The starting design is an antibody Fv with no well-defined modelled position on its target, an ETS domain-containing protein from Endopterygota. All structures and binding effects described here are computed, not measured.

Target sequence: MPASDITSGSGQIQLWQFLLELLSDSTNATCITWEGTNGEFKLTDPDEVARRWGERKSKPNMNYDKLSRALR

Starting design: VH: EVQLVESGGGLVQPGGSLRLSCAASGFTISSYSMHWVRQAPGKGLEWVASIRTSGGSTSYADSVKGRFTISADTSKNTAYLQMNSLRAEDTAVYYCARGAPFFGPFFLLDSPFEYWGQGTLVTVSS VL: DIQMTQSPSSLSASVGDRVTITCRASQSITSYLAWYQQKPGKAPKLLIYSASSLESGVPSRFSGSRSGTDFTLTISSLQPEDFATYYCQQYYSYYSYTFGQGTKVEIK

Binder residues carry H: for the heavy chain or L: for the light chain, and target residues have no prefix. Numbering is sequential along each chain. Each new design builds on the best so far, called the working design, and is compared with it.

The first design combines H:Phe103Val/H:Phe106Leu/L:Tyr32Phe, and computed binding goes up. The Fv now settles into a defined position. In CDR-H3, H:Val103 rests against Trp16 and Leu71, while H:Leu106 sits in a hydrophobic patch made of Leu19, Leu20, Trp34, Gly39 and Phe41. In CDR-L1, L:Phe32 meets Lys42 and Leu43. Smaller aliphatic side chains may fit the patch better than rigid rings, though the edits are not separated here. This becomes the working design.

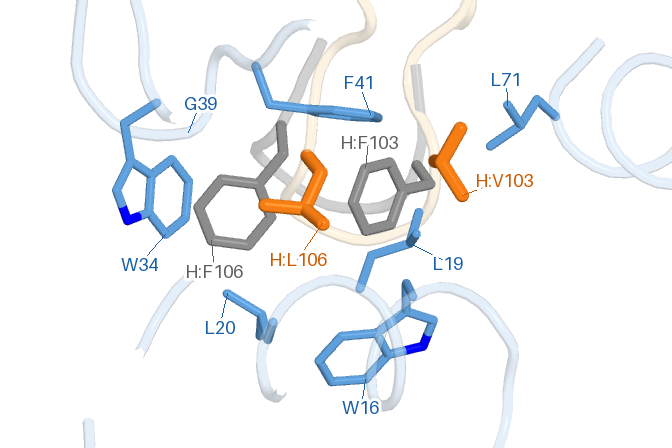
H:Phe106Leu and H:Phe103Val near Trp16, Trp34, Phe41 and Leu71, with old side chains in gray, new ones in orange and target residues in blue. The close-ups each come from a single predicted structure, whose polar contacts are dashed; some don't hold up in repeat predictions, and the text doesn't count them.

H:Pro101Asp/H:Leu106Phe is expected to reduce affinity greatly. H:Pro101 in CDR-H3 lies against Leu71 before the change, and afterwards the Fv cannot be placed reliably. Aspartate puts a charge beside a nonpolar residue and removes proline's restraint on the loop, either of which could add to any cost of restoring the ring at H:106. Neither edit is kept.

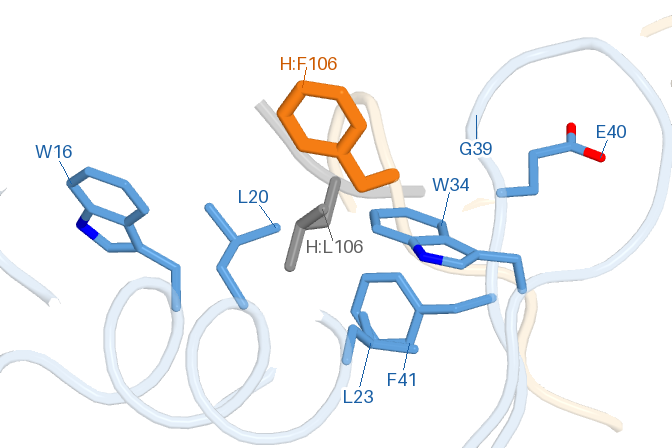
H:Leu106Phe among Trp16, Leu20, Leu23, Trp34 and Phe41.

With H:Tyr32Trp/H:Leu106Phe, computed binding goes down. H:Tyr32 in CDR-H1 only grazes Arg72, whereas H:Leu106 is surrounded by the hydrophobic patch. The variant has no dependable placement. Crowding at H:106 is a plausible cause, but the tryptophan may also contribute, and both edits are dropped.

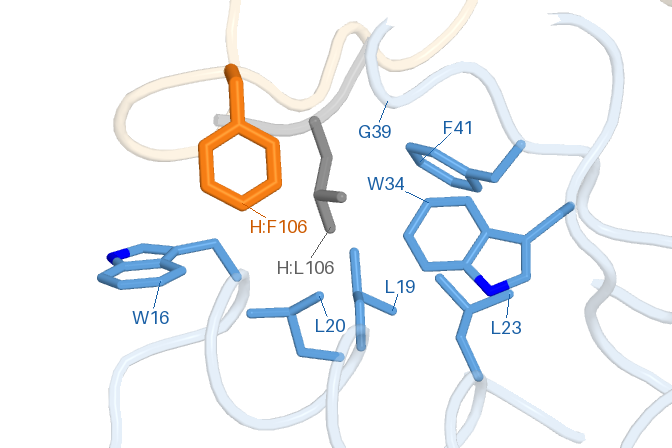
H:Leu106Phe beside Leu19, Leu20, Trp34 and Phe41.

H:Asp110Glu on its own is expected to reduce affinity. The CDR-H3 aspartate lies against Lys42, and glutamate keeps the charge while reaching one methylene farther. The model no longer finds a clear binding position, so the contacts offer no explanation. The working design stays as it is.

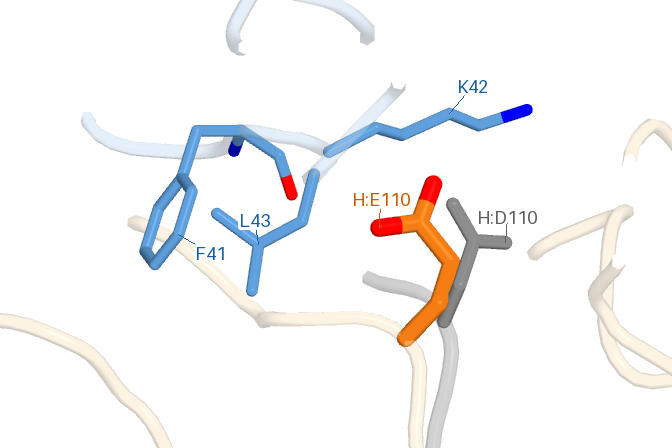
H:Asp110Glu overlaid on the working design's pose, near Phe41, Lys42 and Leu43.

For H:Phe107Tyr/H:Asp110Glu, computed binding goes up sharply. H:Tyr107 does what the phenylalanine does, touching Glu40 and forming main-chain hydrogen bonds with Gly39 and Phe41. H:Glu110 stays against Lys42, now with a salt bridge to it and a hydrogen bond to the Leu43 backbone. Elsewhere, H:Ser57 gains a hydrogen bond to Glu40, H:Leu108 reaches Leu43 and L:Thr30 reaches Pro46. H:Leu106 loses touch with Gly39, and L:Tyr49 gives up its hydrogen bonds to Asp65 and Ser68.

Since the glutamate alone is unfavorable, the tyrosine matters in this pairing, although its own contacts do not show why. It may help seat the loop so that the glutamate can reach its partners. Both edits enter the working design.

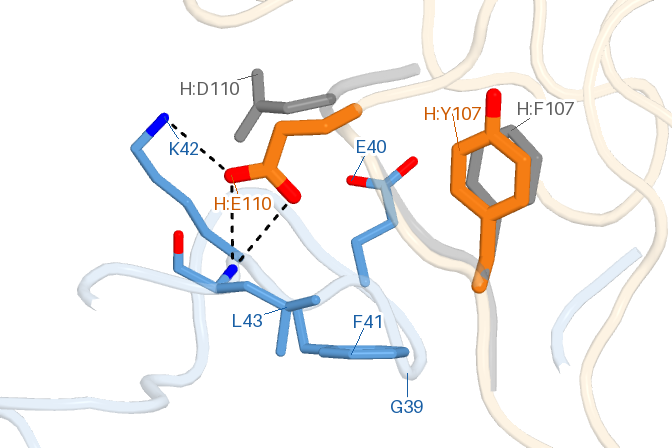
H:Phe107Tyr/H:Asp110Glu along the target segment from Gly39 to Leu43.

H:Tyr107Ile sends computed binding far down. The tyrosine pairs its backbone with Gly39 and Phe41 and leans on Glu40, but with isoleucine no clear arrangement emerges. Isoleucine has the same backbone groups, so the likely problem is that losing the ring or adding a β-branch disturbs how the loop presents them. The tyrosine stays.

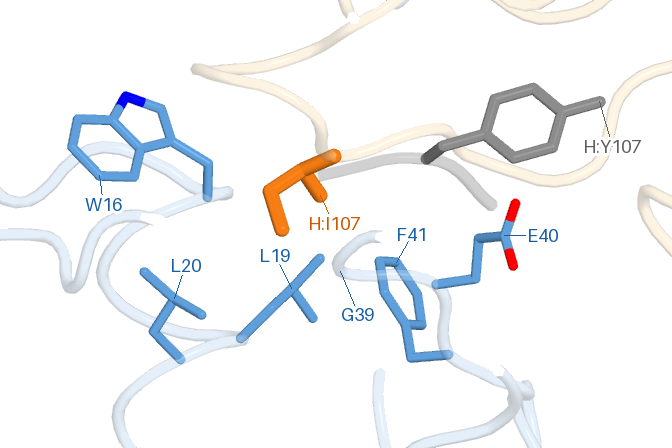
H:Tyr107Ile with Trp16, Gly39, Glu40 and Phe41.

The design carrying H:Gly104Gln/H:Leu106Phe/H:Leu109Ser is expected to reduce affinity substantially. In the working design, H:Gly104 skims Trp16 and H:Leu106 fills the hydrophobic patch. H:Leu109 lies across Glu35, Glu40 and Phe41, with a main-chain hydrogen bond to Phe41. The variant has no settled position. Lost glycine flexibility, added bulk and serine's small nonpolar surface could each be responsible, and all three edits are discarded.

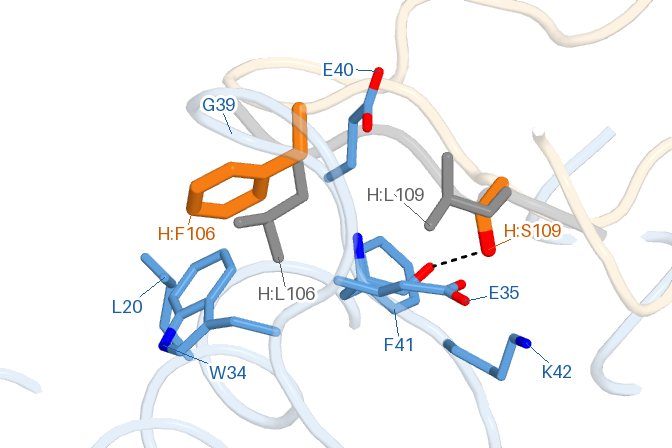
H:Leu106Phe and H:Leu109Ser near Leu20, Trp34, Glu35, Glu40 and Phe41.

With H:Leu109Phe, computed binding goes down steeply. The ring still touches Glu35 and Phe41, but it trades Glu40 for Lys42, and the backbone hydrogen bond to Phe41 disappears. H:Glu114 also loses Arg72. New contacts from H:Ser57 to Thr37, L:Tyr49 to Arg69 and L:Tyr94 to Gly36 do not compensate. The larger side chain probably pushes the loop off the target's strand, and leucine is retained.

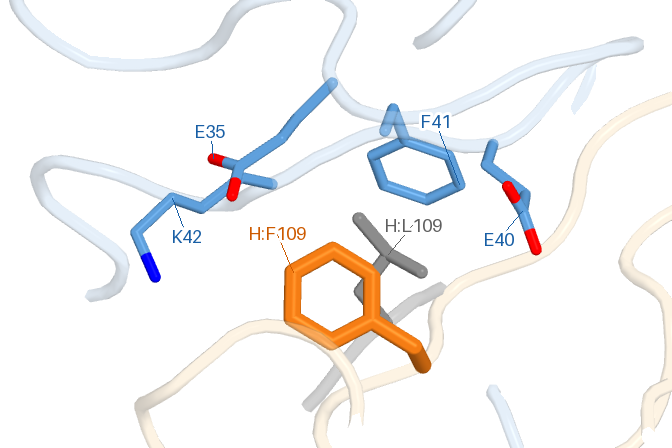
H:Leu109Phe beside Glu35, Glu40, Phe41 and Lys42.

H:Gly55Arg/L:Leu54Glu is expected to enhance affinity. In CDR-H2, the glycine hardly reaches Asn38, while arginine lies against that loop residue and hydrogen-bonds to its backbone. In CDR-L2, the leucine has no consistent partner, while L:Glu54 bonds to Arg69 through its own backbone. L:Tyr49 also comes against Ser68, and L:Tyr94 gains a hydrogen bond to Glu35. Added polar contacts around the core may explain the gain, though neither edit is tested alone. Both are carried forward.

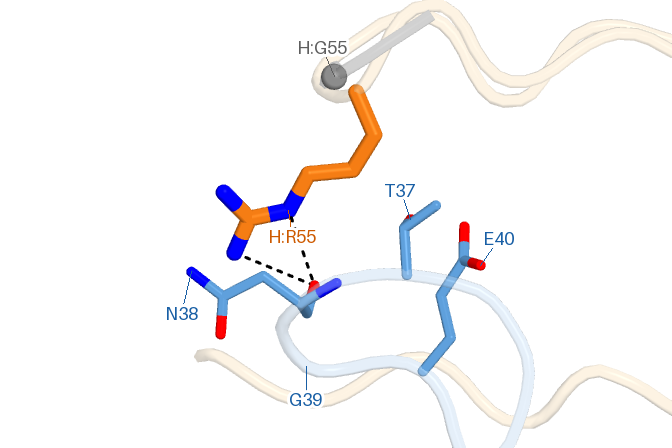
H:Gly55Arg next to Thr37, Asn38, Gly39 and Glu40.

After H:Tyr107Asn/H:Leu108Ile/L:Tyr94Ile, computed binding goes down. H:Asn107 preserves the backbone bonds to Gly39 and Phe41 but no longer covers Glu40. H:Ile108 keeps Phe41 and Leu43 and loses Lys42. In CDR-L3, L:Ile94 lacks the hydroxyl for bonding to Glu35 and makes no lasting contact. Backbone pairing appears to need side-chain support, and the edits are set aside.

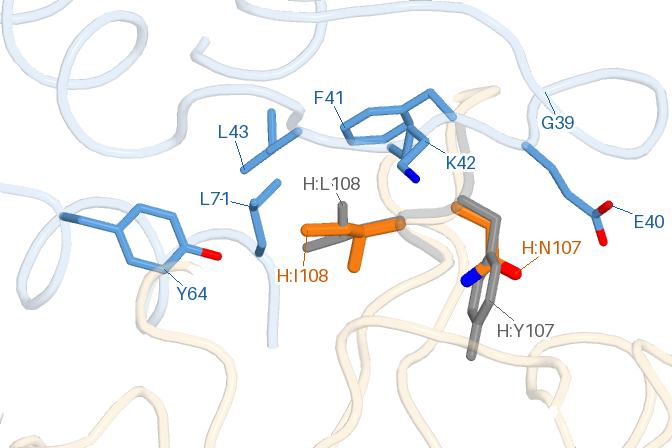
H:Leu108Ile and H:Tyr107Asn along Gly39, Glu40, Phe41, Lys42 and Leu43.

H:Gly104His/H:Leu109Ile is expected to reduce affinity by a wide margin. It alters both the glycine near Trp16 and the leucine paired with Phe41, and the Fv's position becomes uncertain. Histidine may not suit the turn that glycine allows, or isoleucine may fit poorly across the strand. Neither is adopted.

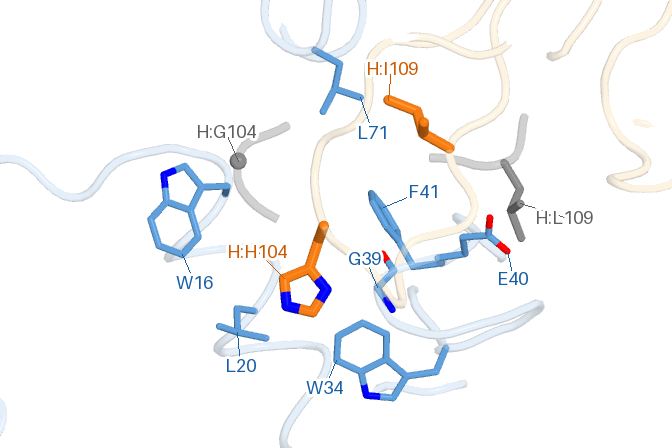
H:Leu109Ile and H:Gly104His superimposed on the working design's pose, with Trp16, Trp34, Glu40 and Phe41.

With H:Val103Thr/L:Tyr92Trp, computed binding goes down markedly. Threonine touches Trp16 and Leu71 just as valine does. In CDR-L3, tryptophan lies against Lys42 and Thr44, where tyrosine only brushes Lys42. These contacts do not account for the drop, although placing a hydroxyl against nonpolar residues could carry a desolvation cost. The working design is unchanged.

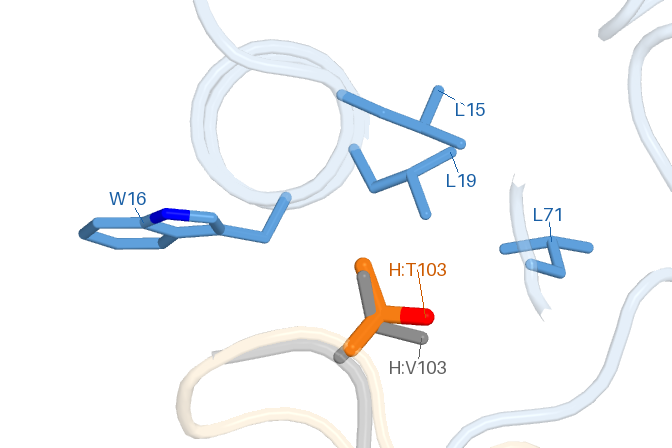
H:Val103Thr among Leu15, Trp16, Leu19 and Leu71.

The pair H:Val103Leu/H:Leu109Tyr is expected to reduce affinity strongly. H:Leu103 keeps Leu71 but shifts from Trp16 to Phe41. H:Tyr109, like phenylalanine earlier, trades Glu40 for Lys42 and loses the backbone bond to Phe41. H:Glu110 and L:Tyr92 gain interactions with Lys42, and L:Tyr94 with Gly36, while H:Arg52, L:Thr30 and L:Tyr49 lose packing against Glu40, Pro46 and Ser68, respectively. The repeated pattern suggests that a ring at H:109 disrupts strand pairing, though H:Leu103 may share the blame. Both edits are dropped.

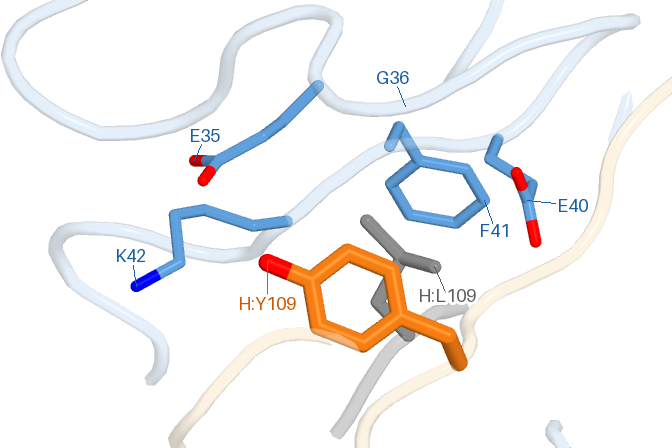
H:Leu109Tyr near Glu35, Gly36, Glu40, Phe41 and Lys42.

H:Arg52Ile/H:Ser57Glu/L:Tyr94Asp takes computed binding far down. In CDR-H2, isoleucine removes the salt bridge from H:Arg52 to Glu40. H:Glu57 keeps the serine's hydrogen bond to Thr37 but brings negative charge close to Glu40. L:Asp94 forms a salt bridge with Lys42, yet faces Glu35 with a like charge in place of a hydrogen bond. H:Leu106 also slips from Trp16 and Leu23, and L:Ser50 loses its bond to Ser68. Repulsion from this acidic surface is a likely contributor, and none of the edits is kept.

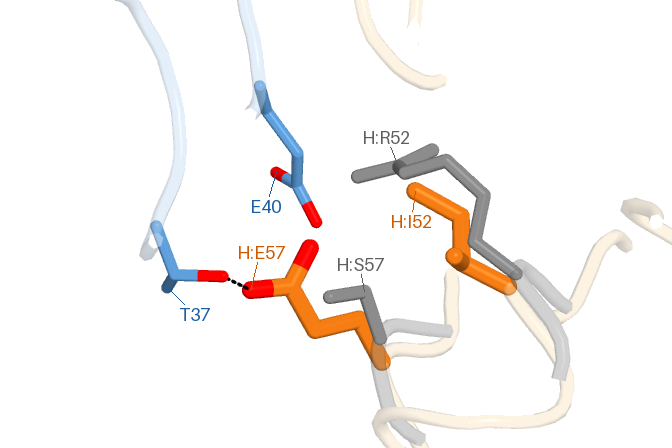
H:Ser57Glu and H:Arg52Ile beside Thr37 and Glu40.

H:Leu106Asp/L:Tyr92Phe is expected to reduce affinity severely. L:Tyr92 makes only glancing contact with Lys42, whereas H:Leu106 touches Trp16, Leu19, Leu20, Leu23, Trp34, Gly39 and Phe41. The variant cannot be positioned with any certainty. Burying a carboxylate in that patch would be costly, which makes the aspartate the likelier cause. Neither edit goes forward.

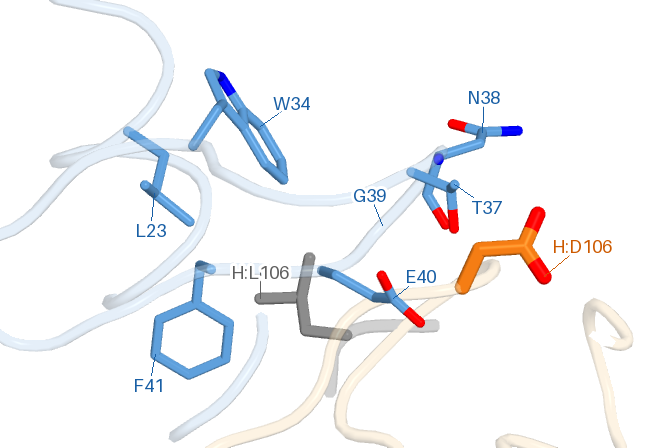
H:Leu106Asp laid over the working design's pose, near Leu23, Trp34, Gly39 and Phe41.

With H:Leu106Phe alone, computed binding goes down. The ring occupies the same patch but misses Leu19 and Leu23, and a new salt bridge from L:Glu54 to Arg69 does not make up the difference. This design isolates the preference for leucine, whose branched tip probably fits against the helix better than a flat ring. Leucine remains.

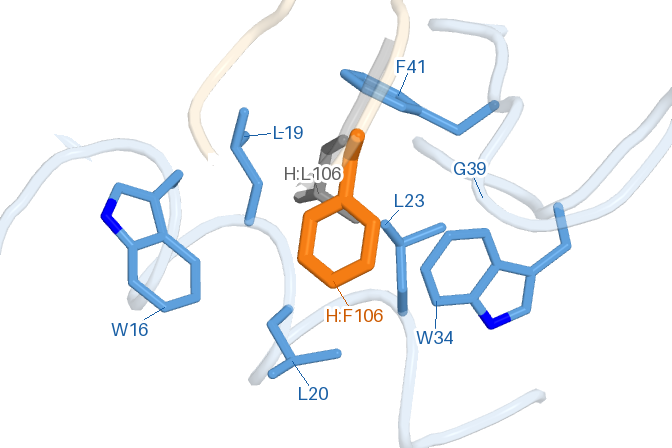
H:Leu106Phe with Trp16, Leu19, Leu20, Leu23, Trp34 and Phe41.

H:Gly104Asp/H:Leu106Ile/L:Tyr49Trp is expected to reduce affinity greatly. H:Asp104, like the glycine, scarcely meets Trp16, and H:Ile106 loses Trp16, Leu23 and Gly39. In the framework, L:Trp49 keeps Ser68 and Arg69 but exchanges Arg72 for Asp65. The contacts of H:Val103 with Trp16, H:Glu114 with Arg72 and L:Ser50 with Ser68 also go. Poorer coverage of both the hydrophobic patch and Arg72 may explain the result, and the edits are discarded.

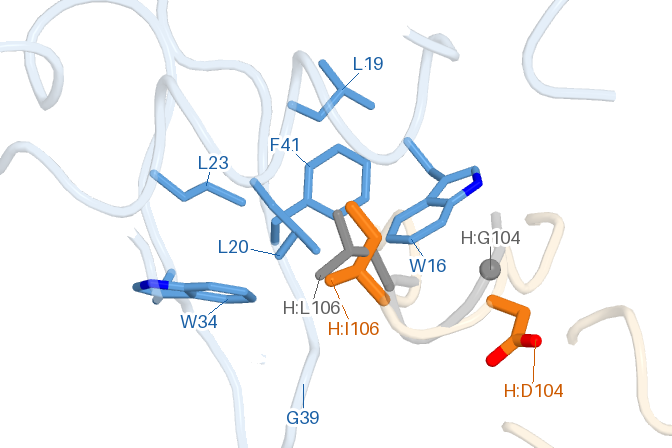
H:Leu106Ile and H:Gly104Asp near Trp16, Leu19, Leu20, Leu23 and Trp34.

For L:Ser50Ala, computed binding goes up. The CDR-L2 serine rests on Tyr64 and hydrogen-bonds to Ser68, while alanine keeps only the Tyr64 contact. No new contact explains the gain. The hydrogen bond may not repay the cost of stripping water from the hydroxyl, leaving a methyl group better suited beside the aromatic ring. The edit joins the working design.

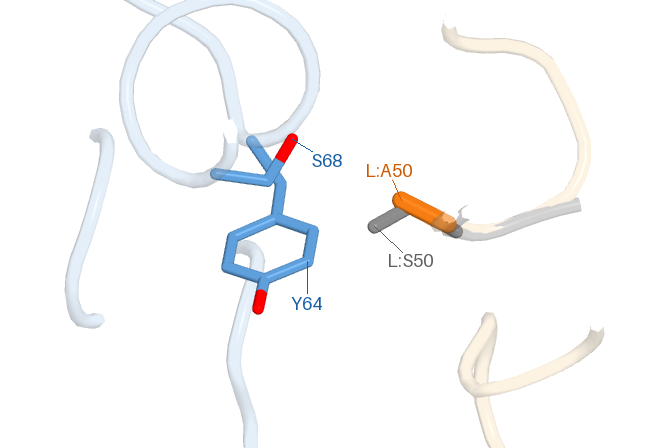
L:Ser50Ala beside Tyr64 and Ser68.

This working design is the best overall, with computed binding far above that of the start. It carries H:Gly55Arg/H:Phe103Val/H:Phe106Leu/H:Phe107Tyr/H:Asp110Glu and L:Tyr32Phe/L:Ser50Ala/L:Leu54Glu.

Final design: VH: EVQLVESGGGLVQPGGSLRLSCAASGFTISSYSMHWVRQAPGKGLEWVASIRTSRGSTSYADSVKGRFTISADTSKNTAYLQMNSLRAEDTAVYYCARGAPFVGPLYLLESPFEYWGQGTLVTVSS VL: DIQMTQSPSSLSASVGDRVTITCRASQSITSFLAWYQQKPGKAPKLLIYAASSEESGVPSRFSGSRSGTDFTLTISSLQPEDFATYYCQQYYSYYSYTFGQGTKVEIK

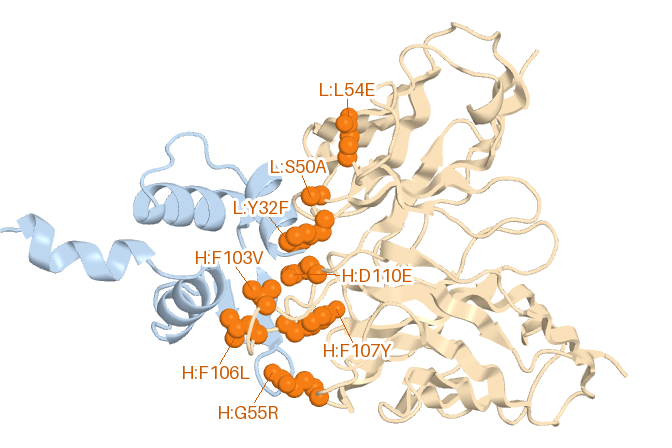
The final complex, with the target in pale blue, the binder in pale orange and the side chains that differ from the start as orange spheres.

Against this target, the predictions favor a CDR-H3 that fills the hydrophobic patch and pairs its backbone with Gly39 and Phe41. The patch suits aliphatic side chains, with valine at H:103 against Trp16 and Leu71, and leucine at H:106 between the helix leucines, Trp34 and Phe41. Along the strand, the preferred residues are tyrosine at H:107 and leucine at H:108 and H:109. Glutamate at H:110, beside Lys42 and Leu43, is favored when H:Tyr107 accompanies it.

Around that core, the predictions favor complementary polar groups. H:Arg52 faces Glu40, H:Arg55 reaches Asn38 and L:Tyr94 bonds to Glu35, while L:Glu54, L:Glu55 and H:Glu114 lie by Arg69 and Arg72. Nonpolar L:Phe32 and L:Ala50 cover Tyr64.

The clearest things to avoid are phenylalanine at H:106, isoleucine at H:107 and a ring at H:109. Designs with combined edits also argue, less directly, against polar groups in the hydrophobic patch, acidic residues facing Glu35 or Glu40, and replacing H:Pro101 or H:Gly104.